Client: Which surface of the Streptomyces anti-sigma factor antagonist does this nanobody cover?

Target: MTPIHDADRPARRLRAEQRTAAGIRVVSLHGEIDHNAKDLLRKALGPYDARPAHIVADLGGVTFLDSSGISVFIAAHQQIADAGGWLRIAAPQEAVREVLRLVTVDSVIACYPTLEQALSG

Starting nanobody: QVQLVESGGGSVQAGGSLRLSCAASGNISSFFYLGWFRQGPGKEREGVASIFTAVNAIYYTDSVKGRFTISQDNAKNTIYLQMNSLKPEDTAMYFCAGIPWDRIGTGVTEEDFYWGRGTQVTVSS

The predicted pose of the binder on its target:
Amino acid sequence: MTPIHDADRPARRLRAEQRTAAGIRVVSLHGEIDHNAKDLLRKALGPYDARPAHIVADLGGVTFLDSSGISVFIAAHQQIADAGGWLRIAAPQEAVREVLRLVTVDSVIACYPTLEQALSG
Amino acid sequence: QVQLVESGGGSVQAGGSLRLSCAASGNISSFFYLGWFRQGPGKEREGVASIFTAVNAIYYTDSVKGRFTISQDNAKNTIYLQMNSLKPEDTAMYFCAGIPWDRIGTGVTEEDFYWGRGTQVTVSS
Repeated sequence: MTPIHDADRPARRLRAEQRTAAGIRVVSLHGEIDHNAKDLLRKALGPYDARPAHIVADLGGVTFLDSSGISVFIAAHQQIADAGGWLRIAAPQEAVREVLRLVTVDSVIACYPTLEQALSG
Repeated sequence: QVQLVESGGGSVQAGGSLRLSCAASGNISSFFYLGWFRQGPGKEREGVASIFTAVNAIYYTDSVKGRFTISQDNAKNTIYLQMNSLKPEDTAMYFCAGIPWDRIGTGVTEEDFYWGRGTQVTVSS
């Protein structure tokens, strides 16, 4: 009998932490961004109220990104821009950076190799 | 297996217009991403215009904004690229490309995309 180890599943679950640096909201993401992560990711990037939001999504801890996650980023980008703000992506790992490049998201949402670069714009 | 077939390329004088079509053999609504790419002589292929179907979002590269319009007709299973105010710099092979919802994720490569064979656009001075 080959047991299934549940410990691998909690380690992959998306976690989000937020802080403010110089008026910029930094959302640090860890784990996998898939269909199960959509609501948490949408909440972490929101709300997009009447006040402009300046948001950096730090993907340094993100190991997986699929169409569900990309859709949330694009929707957030549009809503934030409509309110006069901006969304930037920071520090995607190579495999995540490649998927963003292949579907040309990096031509629409500014992507930076490091958090420091995303903060200084 | 889905096939993408481009048409509508040709030669035109600067300032002219062309409309490219990309017909899909499968259901176009199954695509997460559909877009137009181009490759000029001696250049790398670049994205021109794209549709992200789930969020109903359309994006253009800066050099074509205001001149090119991407659209889709689900009944004909086709996307279009209307190209107005054409410049010699727009001369390229234009490709339609797309990837379905279930094929996108970390580890994906260009081999996972469905690519058309391309249609040539030549803009003379």

Consultant: A largely hydrophobic patch of helices and loops, running from F64 to I74 and from A95 to V108 on the target. Both chains are numbered sequentially, without an antibody scheme. Every structure and binding effect here is computed rather than measured.

Client: Taking the starting nanobody as the baseline, does Y33R in CDR1 cost us any binding?

Consultant: Yes, predicted binding falls. The binder's Y33 rests on target V103, and a charge may suit that greasy spot poorly. The swap yields no reliable pose, so the cause is uncertain.

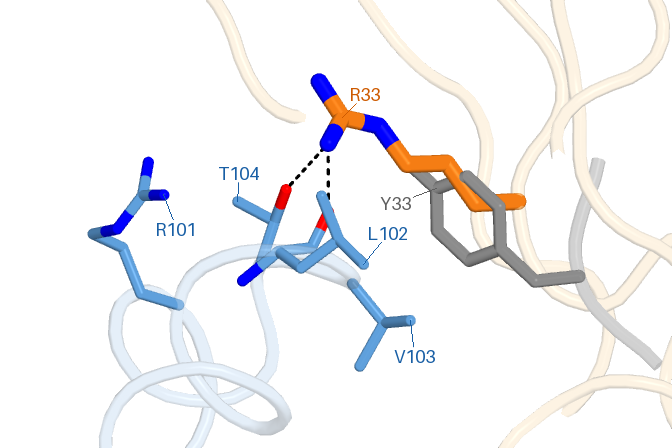
Y33R near target L102, V103 and T104, with the old side chain gray, the new one orange and the target blue. The close-ups each come from a single predicted structure, whose polar contacts are dashed; some don't hold up in repeat predictions, and the text doesn't count them.

Client: Does F52Y in CDR2 improve complementarity?

Consultant: Yes, modelled binding improves, making this the baseline. The ring still lies against target I74 and V105 and now reaches target V108. Tyrosine also hydrogen-bonds to target T104 and the backbone of V103 and T104, so its hydroxyl probably supplies the gain.

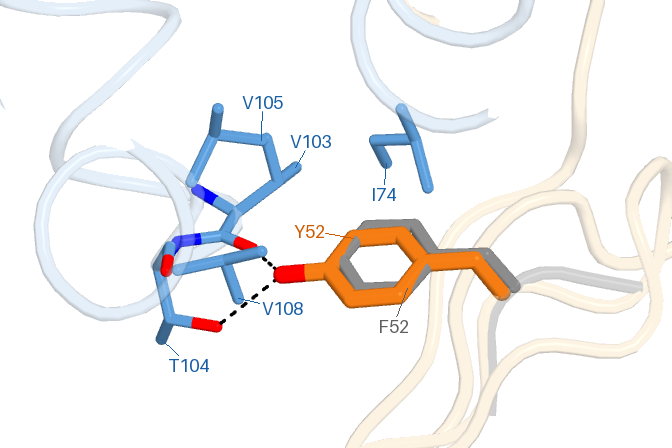
F52Y among target I74, V103, T104, V105 and V108.

Client: Can F32W/F113H, in CDR1 and CDR3, be regarded as beneficial?

Consultant: No, it is predicted to be detrimental. Tryptophan keeps target S67 and I70, adds I74 and V103, and hydrogen-bonds to S71 and the S67 backbone. Histidine bonds to the target's L102 backbone but gives up V103. The added contacts don't explain the decline, and either swap could be responsible.

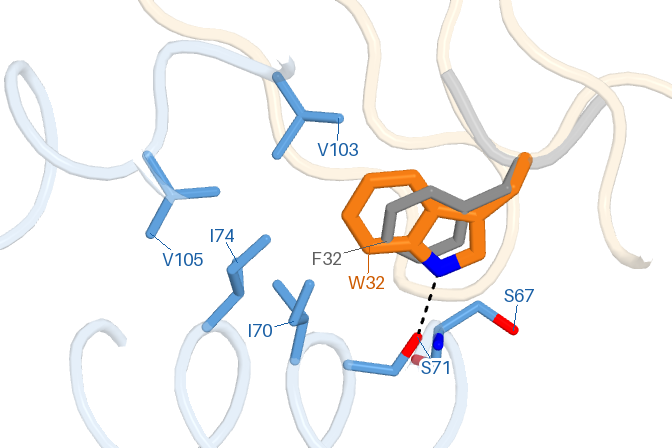
F32W beside target S67, I70, S71, I74 and V103.

Client: True or false: Y33T strengthens binding.

Consultant: False; computed binding gets much weaker. Threonine, perhaps too short, loses its hold on target V103. The binder's F113 also leaves that residue, while its F37 and S50 lose target T104.

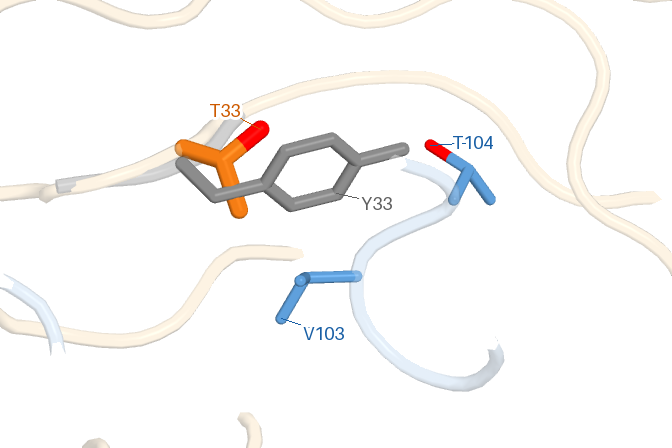
Y33T near target V103 and T104.

Client: Is there a cost to F32S/I104S, in CDR1 and CDR3?

Consultant: No, predicted binding holds about level, and the baseline stays. The binder's S32 loses target I70 and only grazes S67, while its S104 lets go of target D66 and S67. Binder Y52 picks up I70, but the contacts don't really explain this tolerance.

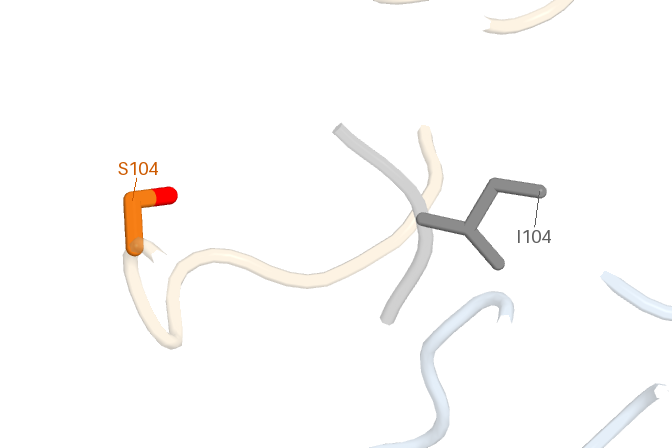
I104S, with the old binder laid onto the new pose and no target residue close enough to draw.

Client: Does Y33L/I104V make a better fit?

Consultant: Yes, modelled binding improves, and both swaps enter the baseline. Leucine keeps target V103. The smaller valine trades target D66 for V103 and forms a backbone-to-backbone hydrogen bond with S67, perhaps letting CDR3 settle closer. Binder F32 also reaches V103, though neither swap can be credited alone. The F37, S50 and F113 contacts lost with Y33T vanish here too, so they seem dispensable.

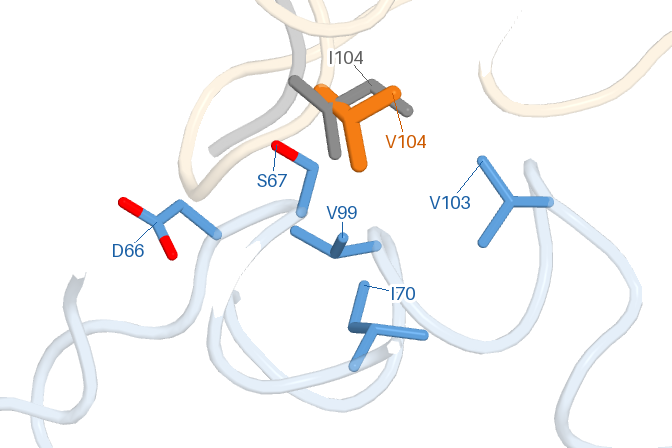
I104V beside target D66, S67, I70, V99 and V103.

Client: Is F32L/E110F, in CDR1 and CDR3, beneficial?

Consultant: No, it is predicted to be strongly detrimental. The binder's F110 leans on target L102, which glutamate only brushed. But leucine keeps just I70, dropping S67 and V103, and the binder's V104 loses its backbone bond and its V103 contact. That unravelling may outweigh the new packing.

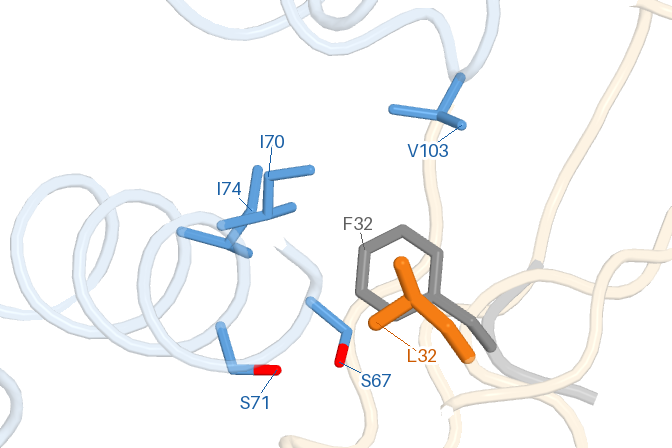
F32L near target S67, I70, S71, I74 and V103.

Client: True or false: L33I/T109P, in CDR1 and CDR3, tightens binding.

Consultant: False; expected binding drops sharply. Isoleucine only skims target V103, while proline meets D66 and V99 in place of threonine's faint contact with L102. The pose shifts, and binder Y52 loses its packing on target V105 and its bond to the T104 backbone. Either isoleucine's branching or proline's rigidity could be the cause.

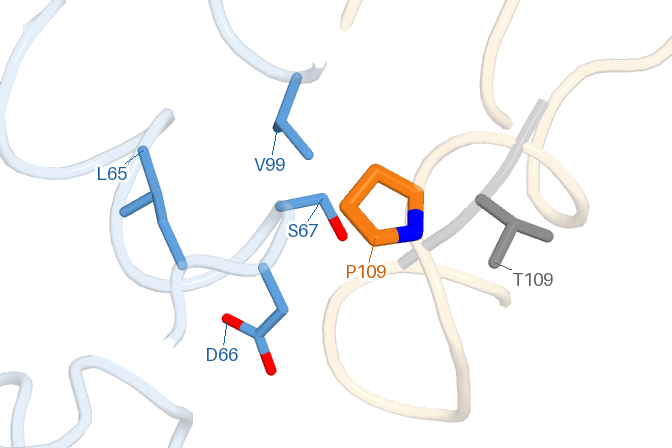
T109P near target L65, D66, S67 and V99, with the old binder laid onto the new pose.

Client: Do we lose anything with Y52F?

Consultant: Yes, predicted binding weakens. Phenylalanine preserves the hydrophobic packing but none of tyrosine's hydrogen bonds to the target's V103 to V105 stretch, again suggesting that the hydroxyl matters.

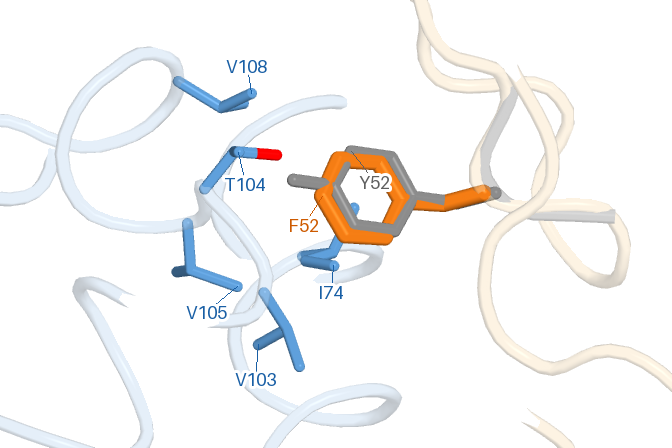
Y52F among target I74, V103, T104, V105 and V108.

Client: Does F32S alone improve complementarity?

Consultant: No, modelled binding worsens greatly. Serine abandons target S67, I70 and V103, and the binder's Y52 and Y59 both lose target V108. The ring seems to brace this baseline, although serine was tolerated alongside I104S in an earlier one.

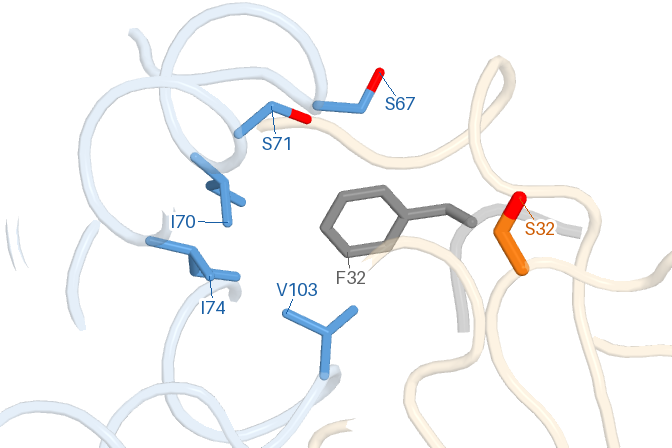
F32S near target S67, I70, S71, I74 and V103.

Client: Can L33M/Y52V be counted as helpful?

Consultant: No, the predicted harm is large. Methionine only brushes target V103, and valine loses tyrosine's hydrogen bonds and nearly all its packing. Removing the ring is a plausible cause, but this step doesn't separate the swaps.

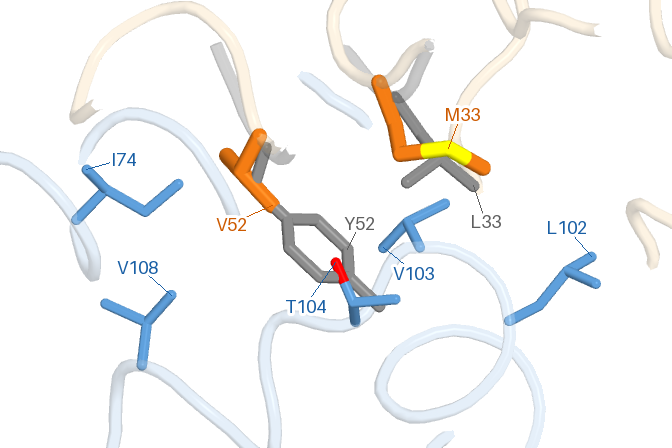
L33M/Y52V near target I74, L102, V103, T104 and V108, with the old binder laid onto the new pose.

Client: True or false: F32Y strengthens binding.

Consultant: False; computed binding is much weaker. Tyrosine keeps target S67 and I70 and hydrogen-bonds to S71, but loses V103. Anchoring the hydroxyl may draw the ring away from a more useful hydrophobic contact.

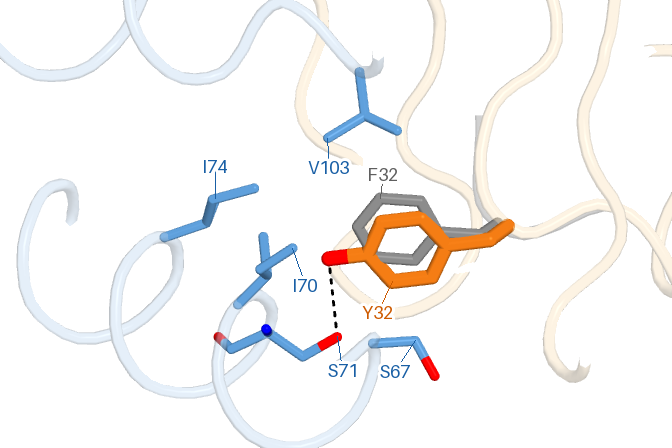
F32Y beside target S67, I70, S71, I74 and V103.

Client: Does G105N in CDR3 cost us anything?

Consultant: No, it gains predicted binding and joins the baseline. Glycine hardly meets the target, whereas asparagine lies against F64 and D66. The binder's neighbouring T106 gives up a hydrogen bond to the target's L65 backbone but gains packing on L65 and V96. Filling space along this loop probably helps.

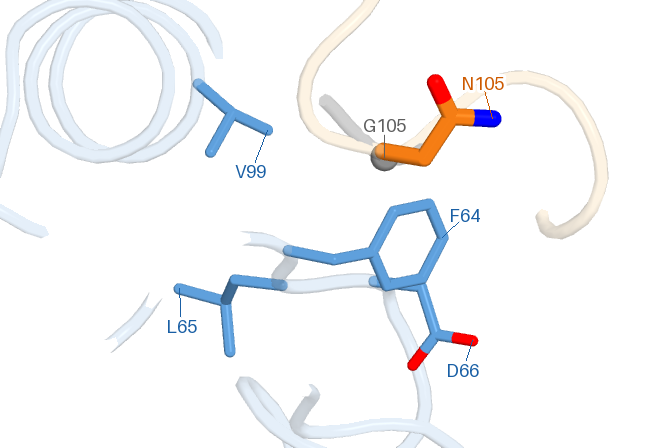
G105N beside target F64, L65, D66 and V99.

Client: Does Y52F/V104I improve the fit?

Consultant: No, modelled binding is far worse. Phenylalanine again forfeits the hydrogen bonds to target V103 and T104, while isoleucine keeps valine's contacts. The drop exceeds that of Y52F alone, so the extra bulk may hurt, though the baseline also differs.

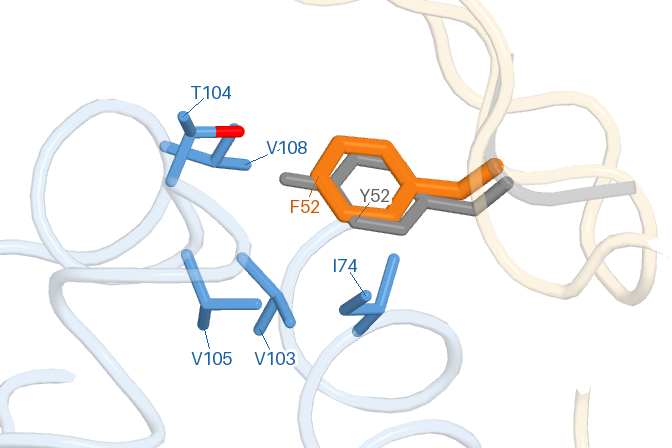
Y52F against target I74, V103, T104, V105 and V108.

Client: Is N105T/T109V, both in CDR3, beneficial?

Consultant: No, it is expected to be detrimental. Threonine meets target F64 and D66 as asparagine did, and the binder's position 109 still only grazes target L102. These contacts leave the loss unexplained.

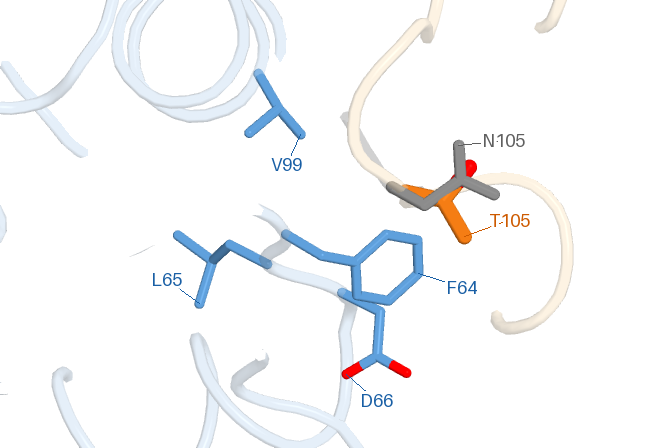
N105T beside target F64, L65, D66 and V99.

Client: True or false: V108D in CDR3 strengthens binding.

Consultant: False; predicted binding falls steeply. The binder's valine sits on target V99 and L102, while aspartate makes no lasting contact. Binder T106 and E111 pick up those residues, but a carboxylate probably pays too much to shed water there.

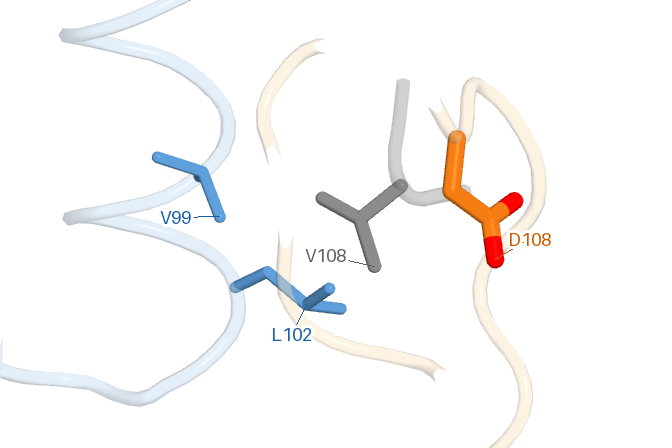
V108D near target V99 and L102.

Client: Does L33Q/W101H, in CDR1 and CDR3, cost any binding?

Consultant: No, computed binding improves, and both swaps are kept. Glutamine retains the packing on target V103 and hydrogen-bonds to its backbone and to T104, while binder Y52 gives up its bonds to T104. Histidine keeps the backbone bond to target S67 but sheds tryptophan's packing on S67 and S71. Glutamine's bonds may drive the gain, though neither swap is isolated.

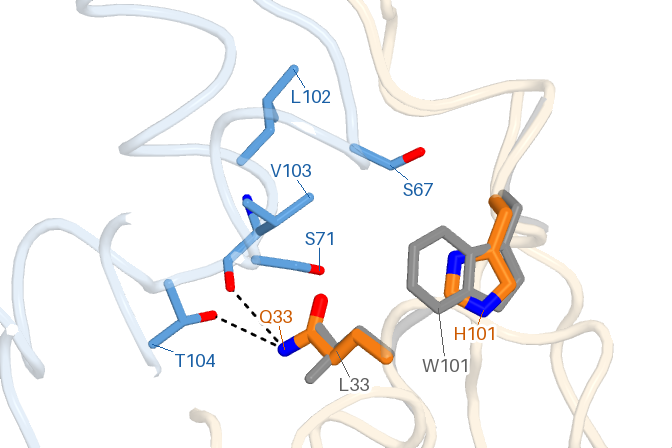
L33Q/W101H near target S67, S71, L102, V103 and T104.

Client: Which design is best overall?

Consultant: The one carrying Y33Q/F52Y/W101H/I104V/G105N. It is predicted to bind far better than the start, with a confidently modelled interface.

Final nanobody: QVQLVESGGGSVQAGGSLRLSCAASGNISSFFQLGWFRQGPGKEREGVASIYTAVNAIYYTDSVKGRFTISQDNAKNTIYLQMNSLKPEDTAMYFCAGIPHDRVNTGVTEEDFYWGRGTQVTVSS

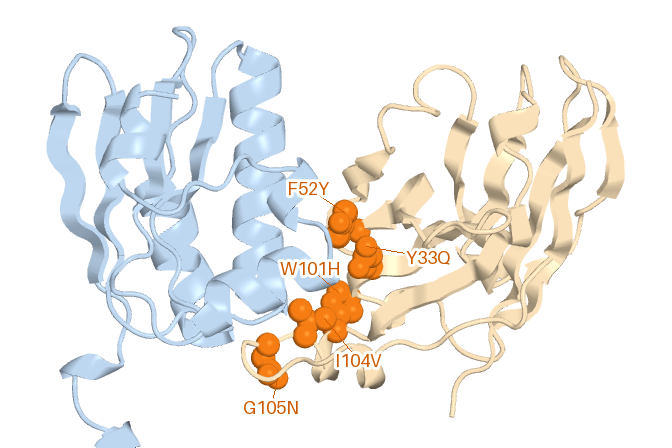
The whole final complex, with the target pale blue, the binder pale orange and side chains that differ from the start as orange spheres.

Client: So what does this target want from a binder?

Consultant: The predictions favor hydrophobic cover around target V103, with hydrogen bonds to the nearby backbone. On the binder, that means phenylalanine at 32, spanning target S67, I70 and V103, and tyrosine at 52, offering both ring and hydroxyl. Position 33 appears to need a side chain that packs on target V103, with glutamine adding polar bonds.

In CDR3, they favor asparagine at 105 against target F64 and D66, and valine at 108 against target V99 and L102. Binder H101, V104 and T106 hold backbone bonds to target S67 or L65, though the first two arrive only in paired swaps.

They disfavor arginine or threonine at binder position 33, aspartate at 108, removing the hydroxyl at 52, and replacing the phenylalanine at 32, even when the replacement adds hydrogen bonds.